# Engineering an Antibody Fv against a Charged Loop-and-Strand Site on an AMP-Binding Enzyme

## The chemical problem

The target is an AMP-binding enzyme from Nonomuraea angiospora, and the sequence shown may be only one domain of it. The site is built from a helix end, short strands and long loops. Acidic and basic side chains alternate across it, with few greasy patches between them. A binder must therefore pair charges correctly, reach exposed loop backbone with polar groups, and use the small nonpolar surfaces that exist. Nothing here was measured in a laboratory: the structures are computed, and each effect is called from a prediction model's own rating of the interface.

Target: MKDVVRRAGENVSCQEVEAVLRDQPGVLDAAVIPRPDPIRGEEVWAFLQVEEVPTQPHLVRERAEAVLRGAREALARHKLPRYVSLVDRFERTPTERIVKRRLAERGEQVPTYDFGERR

Starting antibody Fv, heavy chain then light chain: VH: EVQLVQSGAEVKKPGESLKISCKGSGYTFTSFFIGWVRQMPGKGLEWMGVIKPRNSAKRYSPSFQGQVTISADKSISTAYLQWSSLKASDTAMYYCARGEEPDGDSSSYFALAVWGKGTTVTVSS VL: QSVLTQPPSASGTPGQRVTISCSGSSSISENASFYWYQQLPGTAPKLFIYRNDERPSGVPDRFSGSKSGTSASLAISGLRSEDEADYYCAASDQRRNGLVFGTGTKVTVL

Predicted complex (target, then binder):
Amino acid sequence: MKDVVRRAGENVSCQEVEAVLRDQPGVLDAAVIPRPDPIRGEEVWAFLQVEEVPTQPHLVRERAEAVLRGAREALARHKLPRYVSLVDRFERTPTERIVKRRLAERGEQVPTYDFGERR
Amino acid sequence: EVQLVQSGAEVKKPGESLKISCKGSGYTFTSFFIGWVRQMPGKGLEWMGVIKPRNSAKRYSPSFQGQVTISADKSISTAYLQWSSLKASDTAMYYCARGEEPDGDSSSYFALAVWGKGTTVTVSS
Amino acid sequence: QSVLTQPPSASGTPGQRVTISCSGSSSISENASFYWYQQLPGTAPKLFIYRNDERPSGVPDRFSGSKSGTSASLAISGLRSEDEADYYCAASDQRRNGLVFGTGTKVTVL
């Protein structure tokens, strides 16, 4: 994995987005992967490690919106996540790096907010 | 010099509240996780939890969830551990410890590289 | 019971090699990273091994760590009187969503 999201012909650095997201209130750690998209090729999909993962959709939305509000100050619009998933932990390698290869499957099983076009 | 300076020893009665402190110096406080470790008299080490001072994100060991509060005041480079109502079983040494790597990298709170000297808390009737 | 079990004690004479086991329960991931801490009497713990087998600056190379599956081992070669301390393994515990310490081993130099 090259740690890049190819969105609408542009390369978005996962590391750049992750660094901004890690600074947002209540975010313990963050990982970004591409999500296939029929129009843009790939979209930006963020996973945020938080202390307590809400299950109610409106609380998931509120958390995701709060994080993006801060991220907009540091990231160009096309780099902002379309999808925000909330997790309580990440799988990690022996060097304690986040294992990204299974996040897409996990993302289908955790609370996720889709900003759609209004990011 | 990188240091974690902890508050002094405490002697308390059951039911009293307590807040102990851990002040970081010689490094950028907001760049590193701070963890808390309990050691009961004659016993081993127990990981209690961790805080990210930059944004107050935190994680508790299940054994300590709801039993203590971990917090930080980044304006004075200080992390805290507090109880609302102490029990005799809270008698222990409490260490704060800093991760080895900045919080922008994965794995930043598992390797506890810098330790405070500890705060002894004694709770007895 | 214990997530990481260590022998309660180990001993040797100066110059000997001492090993300390750390046996993980089923809650320890096959991919867990293991850490070792030395605690001298009356002092705070000190990180001696991280990420299974790496030593921080200032830790003598006679201390070595290894991992096999969900278990780890600390070896002290050329045992010295200053090595008399308590030694704790630690690992990330995916069920506890954080770090867990082993039961501890007191090393005595005879």

Residues are numbered sequentially along each chain, not by an antibody scheme. In the starting design, heavy-chain K52, R54, N55 and A57 cover target residues R22 to L28, while CDR-H3 and the light chain surround target E96 and its neighbours. This is the first reference.

## Around target E96, R89 and L28

Mutant heavy-chain F110L + light-chain N31S + light-chain Q94D; predicted target binding plainly diminished. The reference stands. Before the change, heavy-chain F110 lies against target E96, light-chain N31 sits loosely near target E91 to P94, and light-chain Q94 is near target R89. The altered complex is not placed reliably, so its contacts cannot be read. One possible inference is that leucine gives up aromatic surface beside E96; the acid at position 94, although near an arginine, does not rescue the set.

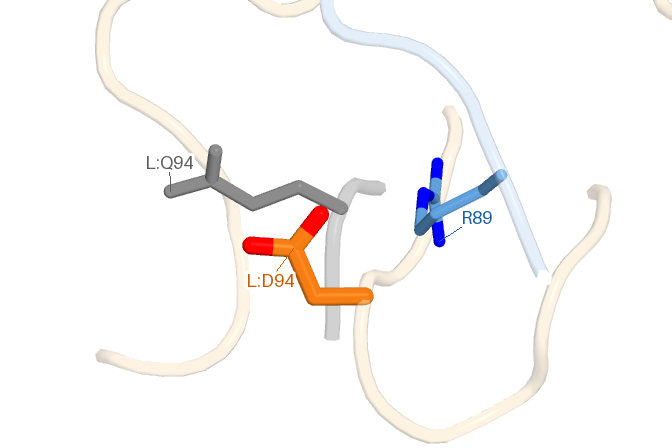
Light-chain Q94D near target R89, with the old side chain in gray, the new one in orange and the target in blue. Dashes in these pictures mark polar contacts in a single prediction; only those that persist from model to model count as bonds in the text.

Here heavy-chain F33Y + light-chain N52E is examined. Predicted binding to the target is greatly diminished by it, and the reference is kept. Heavy-chain F33 in CDR-H1 has only a light contact with target L28, and light-chain N52 in CDR-L2 a light one with target P94. Neither new side chain has a dependable position in the model. A hydroxyl facing leucine and a charge facing proline are both plausible mismatches, but the two are not separated.

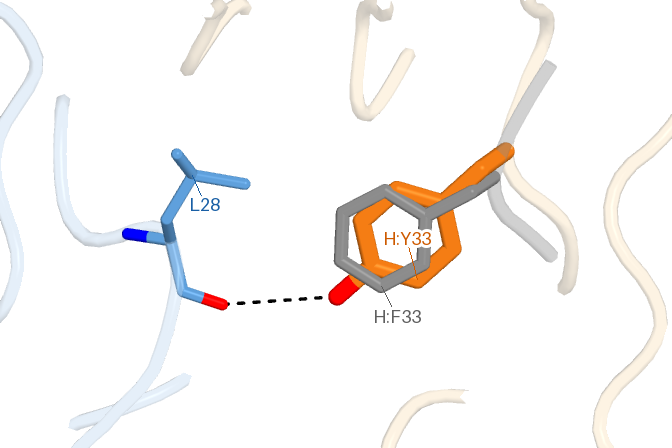
Heavy-chain F33Y beside target L28.

## The CDR-H3 loop

The binder is altered by heavy-chain D105S + Y109Q. Its predicted grip on the target is plainly tightened, and this design becomes the reference. D105 has no lasting contact before or after as serine. Y109 only grazes target Q49, whereas Q109 lies loosely among target L28, D29, Q49, R92 and E96. An amide plausibly suits this polar, mixed-charge pocket. Nearby, heavy-chain S108 gains a hydrogen bond to E96, although heavy-chain E101 now brings a like charge close to that acid.

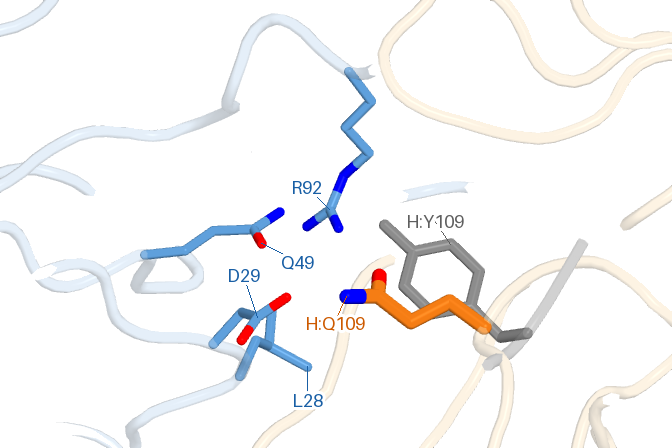
Heavy-chain Y109Q among target L28, D29, Q49 and R92.

With heavy-chain G99T + heavy-chain P102D + light-chain S92N in place, predicted binding rises greatly. All three are carried forward. None of these positions touches the target steadily before or after, so direct contacts do not explain the gain. The surrounding loop does shift: heavy-chain E101 no longer crowds target E96, heavy-chain S106 hydrogen-bonds to the backbone of E96, and the backbone of S105 reaches target R22. Relief of the acid-acid repulsion may contribute, though the hydrogen bond from S108 to E96 is lost.

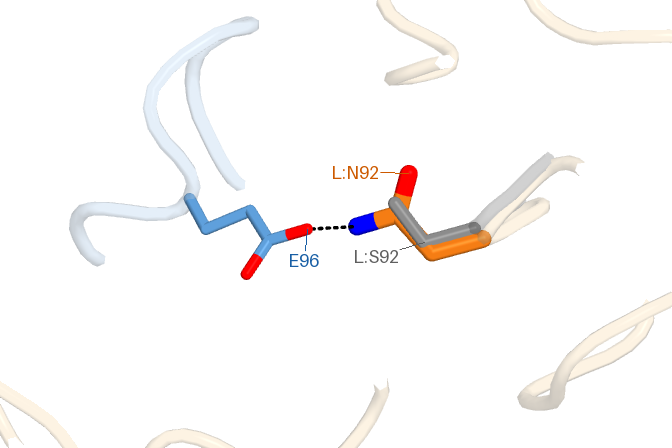
Light-chain S92N in the region of target E96.

If heavy-chain G104Q + S107T is introduced into the reference, binding to the target is predicted to improve plainly, and the pair is retained. G104 offers only slight contact near target Q15 and R22. Q104 lies against A19 and R22 and hydrogen-bonds to D23 and to the backbone of A19. S107 gives up its hydrogen bonds to target D29 and the backbone of L28, and T107 is left with loose contacts around R92 to R97. The new polar reach of Q104 is the likelier benefit, but the pair was not split here.

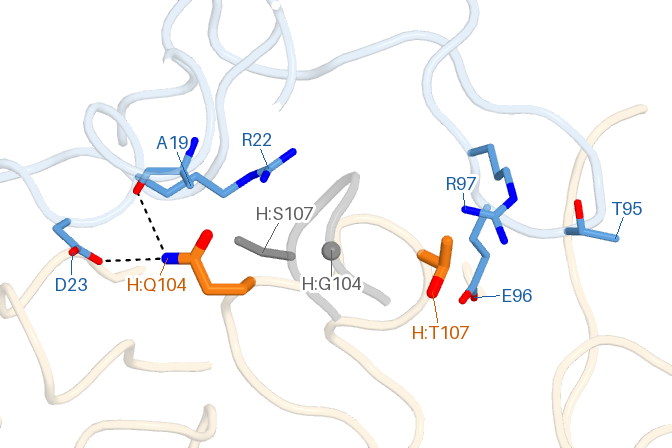
Heavy-chain S107T and G104Q near target A19, R22, D23, T95, E96 and R97, with the old binder laid onto the new pose.

Mutant heavy-chain T107S; predicted target binding plainly enhanced. The serine is carried forward, with Q104 still in place. T107 makes only loose contacts with target R92, T95, E96 and R97, while S107 settles against E96. Since this replacement stands alone, the gain belongs to it: a smaller side chain probably fits better here. Heavy-chain R59 also comes to rest on target L28, Y60 on E51, and Q109 hydrogen-bonds to Q49.

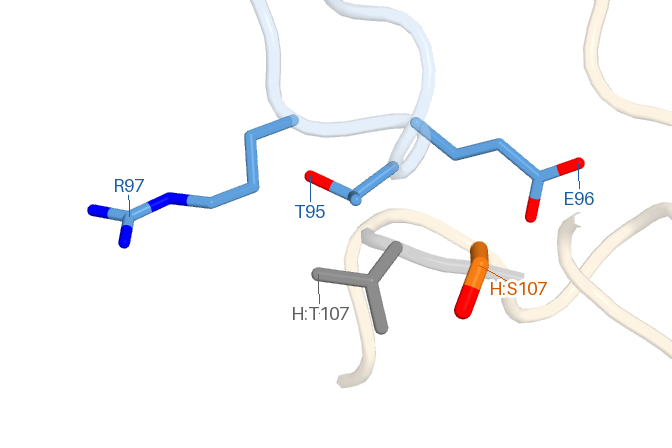
Heavy-chain T107S beside target T95, E96 and R97.

## The light-chain edge and the floor of CDR-H2

Here light-chain Y35F + N97Y is examined. Predicted binding to the target is greatly diminished by it, so the reference remains. Y35 hydrogen-bonds to target E96; N97 hydrogen-bonds to the backbone of D88 and lies against R89. Both new residues lose lasting contact. Phenylalanine has no hydroxyl to offer E96, and a large ring may not fit where a compact amide did.

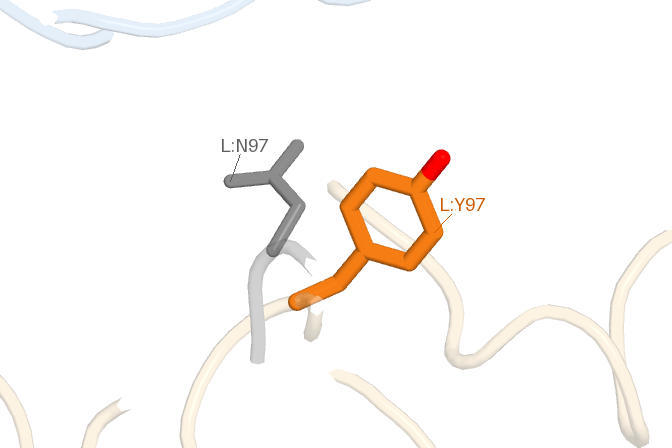
Light-chain N97Y, with the old binder laid onto the new pose and no target residue close enough to be drawn.

The binder is altered by heavy-chain A57F + S106A. Its predicted grip on the target is greatly loosened, and neither replacement is kept. A57 nestles against target G26, V27 and L28, and the backbone of S106 hydrogen-bonds to target R92. The model does not settle on a credible arrangement for the new complex. A bulky ring in the close-fitting place of alanine is the more obvious suspect, but S106A was not tested apart from it.

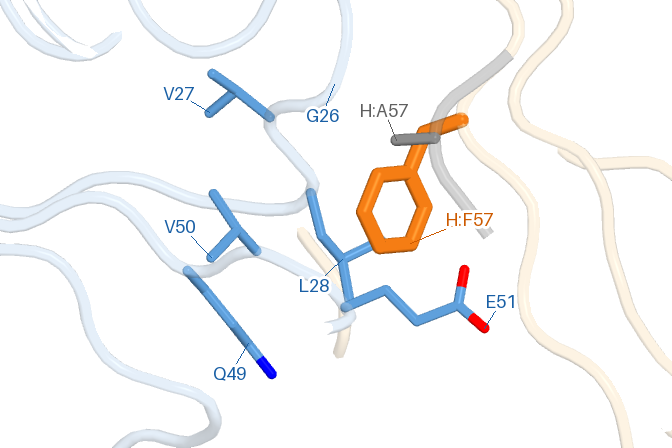
Heavy-chain A57F near target G26, V27, L28, Q49, V50 and E51.

## Q104 over the helix, N31 over the loop

With heavy-chain Q104G + light-chain N31S in place, predicted binding falls greatly. The reference is unchanged. Q104 holds target A19, R22 and D23 through packing and hydrogen bonds, all of which vanish with glycine. S31 keeps the hydrogen bond to the backbone of target R92 but loses the contact with P94. The missing glutamine side chain is the larger visible loss, and so the likelier cause.

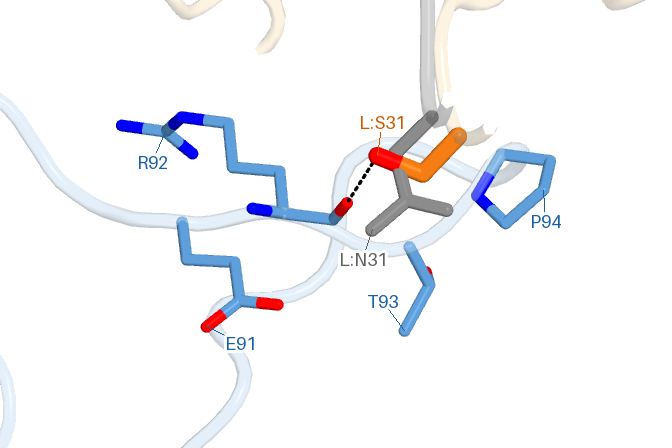
Light-chain N31S near target E91, R92, T93 and P94.

## CDR-H2 over D23 and the neighbouring backbone

If heavy-chain R54Y + K58R is introduced into the reference, binding to the target is predicted to weaken greatly, and the reference is retained. R54 lies on target D23 and forms a salt bridge with it. Y54 still covers D23 but, being uncharged, cannot pair with the acid. Position 58 keeps the same loose contacts with target L28 and E51 as lysine or arginine, so the lost charge pair is the more probable reason.

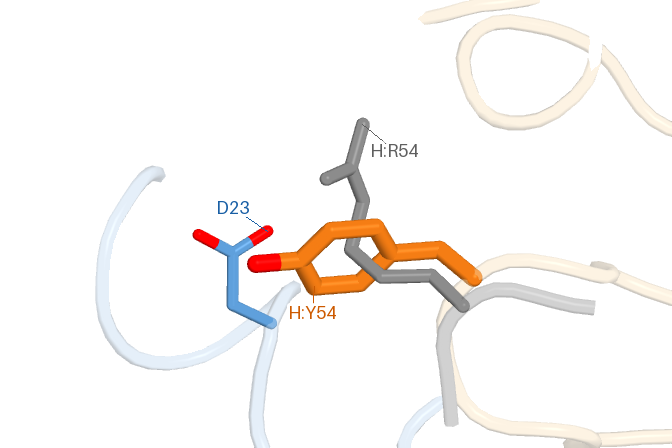
Heavy-chain R54Y over target D23.

Mutant heavy-chain N55D; predicted target binding greatly diminished. The asparagine stays. N55 hydrogen-bonds to the backbone of target R22, Q24 and V27 and rests on Q24. With aspartate, no trustworthy placement emerges. The effect belongs to this single replacement, and the added negative charge, close to target D23, is a reasonable explanation.

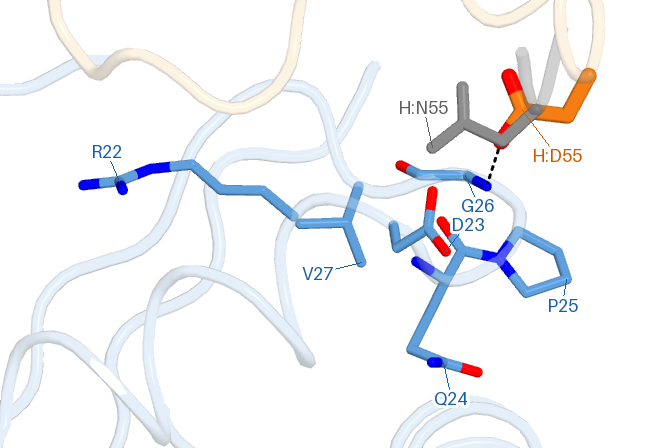
Heavy-chain N55D among target R22, D23, Q24, P25, G26 and V27.

## Positions 104 and 97 together

Here heavy-chain Q104G + light-chain N97F is examined. Predicted binding to the target is greatly diminished by it, and the reference is kept. Glycine again abandons target A19, R22 and D23. F97 moves onto target Q49, giving up the hydrogen bond to the backbone of D88 and the contact with R89. An aromatic ring cannot replace the amide's hydrogen bonding, though both positions lose contacts and share the blame.

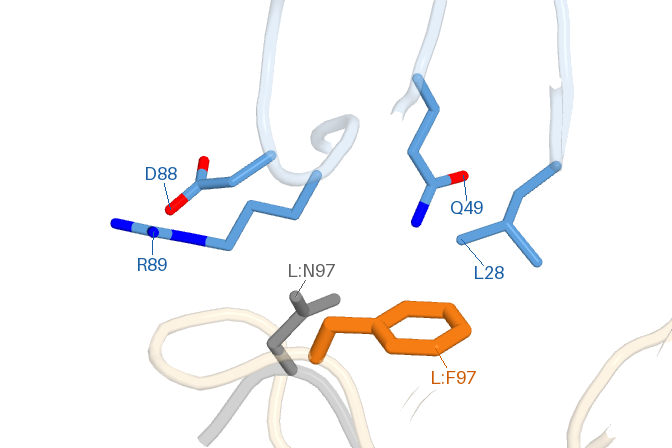
Light-chain N97F near target L28, Q49, D88 and R89.

The binder is altered by heavy-chain Q104M + light-chain N97S. Its predicted grip on the target is greatly loosened, and the reference stands. M104 is long but nonpolar, and it holds none of the helix contacts made by Q104. S97 hydrogen-bonds to target Q49 instead of the backbone of D88. Length alone thus appears insufficient at position 104, with the caveat that position 97 changed too.

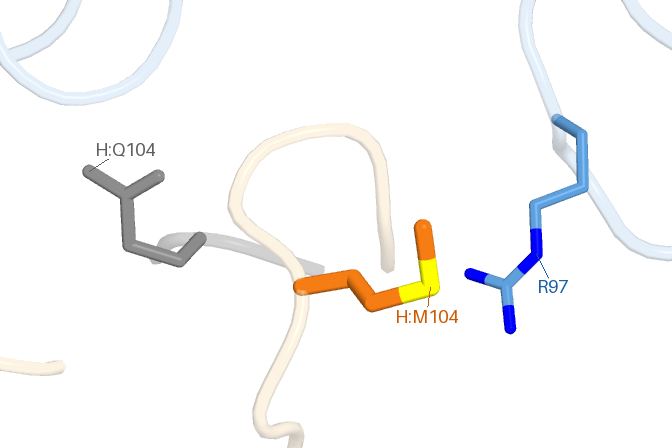
Heavy-chain Q104M near target R97, with the old binder laid onto the new pose.

## F110, R54 and S106 revisited

With heavy-chain T30R + F110L in place, predicted binding falls greatly. The reference is not replaced. Position 30 has no lasting target contact as threonine or arginine. F110 rests on target R92 and E96, and L110 on neither. Loss of the flat aromatic surface is the likelier cause, although T30R is not excluded.

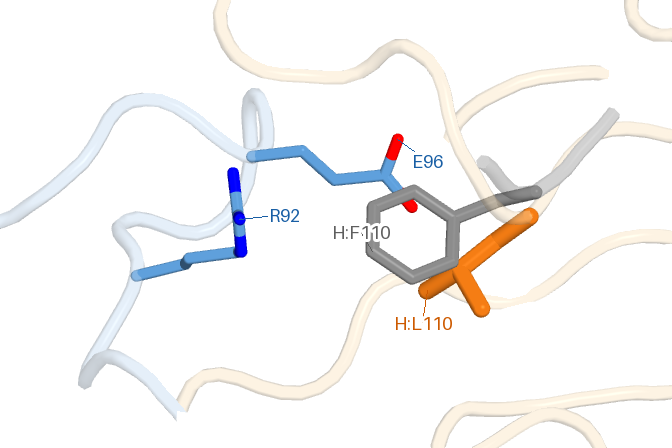
Heavy-chain F110L near target R92 and E96.

If heavy-chain R54H + S106T is introduced into the reference, binding to the target is predicted to weaken greatly, and both original residues stay. H54 still lies on target D23, but the salt bridge is gone. T106 only skims R22, and its backbone no longer hydrogen-bonds to R92. Weaker charge pairing at position 54 is a plausible cause, but the shift at 106 may matter as much.

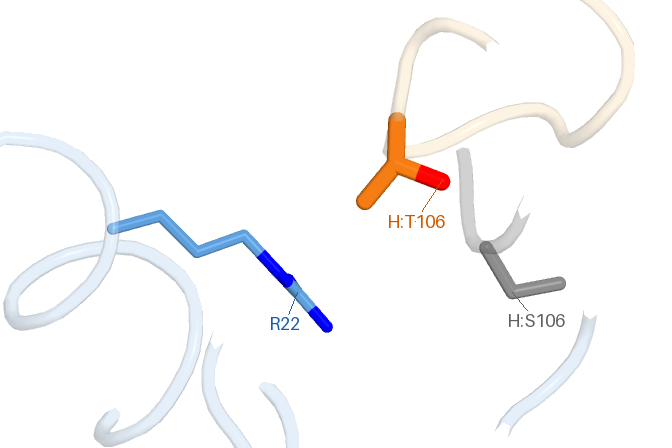
Heavy-chain S106T near target R22, with the old binder laid onto the new pose.

## The resulting interface

The overall best is the design reached with heavy-chain T107S. Relative to the start it carries heavy-chain G99T, P102D, G104Q, D105S and Y109Q and light-chain S92N; heavy-chain position 107 is serine again. Its predicted binding is far better than that of the starting design.

Final antibody Fv, heavy chain then light chain: VH: EVQLVQSGAEVKKPGESLKISCKGSGYTFTSFFIGWVRQMPGKGLEWMGVIKPRNSAKRYSPSFQGQVTISADKSISTAYLQWSSLKASDTAMYYCARTEEDDQSSSSQFALAVWGKGTTVTVSS VL: QSVLTQPPSASGTPGQRVTISCSGSSSISENASFYWYQQLPGTAPKLFIYRNDERPSGVPDRFSGSKSGTSASLAISGLRSEDEADYYCAANDQRRNGLVFGTGTKVTVL

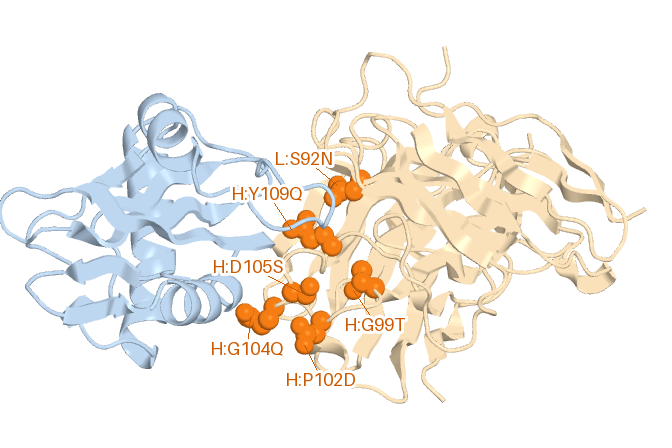
The whole final complex, with the target in pale blue, the binder in pale orange and the side chains that differ from the start as orange spheres.

## What this target wants from a binder

The predictions favor a heavy chain that grips target residues 19 to 28 with polar and charged groups. Position 55 wants the neutral amide of asparagine, the clearest of these lessons because aspartate was tried alone. Position 54 appears to need arginine to pair with D23; tyrosine and histidine both accompany losses, each alongside another change. Position 104 appears to want glutamine, long and polar, since glycine and methionine both lose the helix, though always with a light-chain partner. Position 57 probably needs to stay small.

Around target E96, serine is favored over threonine at heavy-chain 107 on isolated evidence, once Q104 is present. Phenylalanine at heavy-chain 110 and tyrosine at light-chain 35 look worth keeping, as does asparagine at light-chain 97, where tyrosine, phenylalanine and serine all appear in weaker designs. None of these three was tested alone. Heavy-chain 109 seems to accept glutamine well, and changes away from the contact surface can help for reasons the contacts do not show.

What to avoid, as far as the predictions go, is added negative charge near D23, bulk against G26 to L28, and nonpolar substitutes where a side chain now hydrogen-bonds.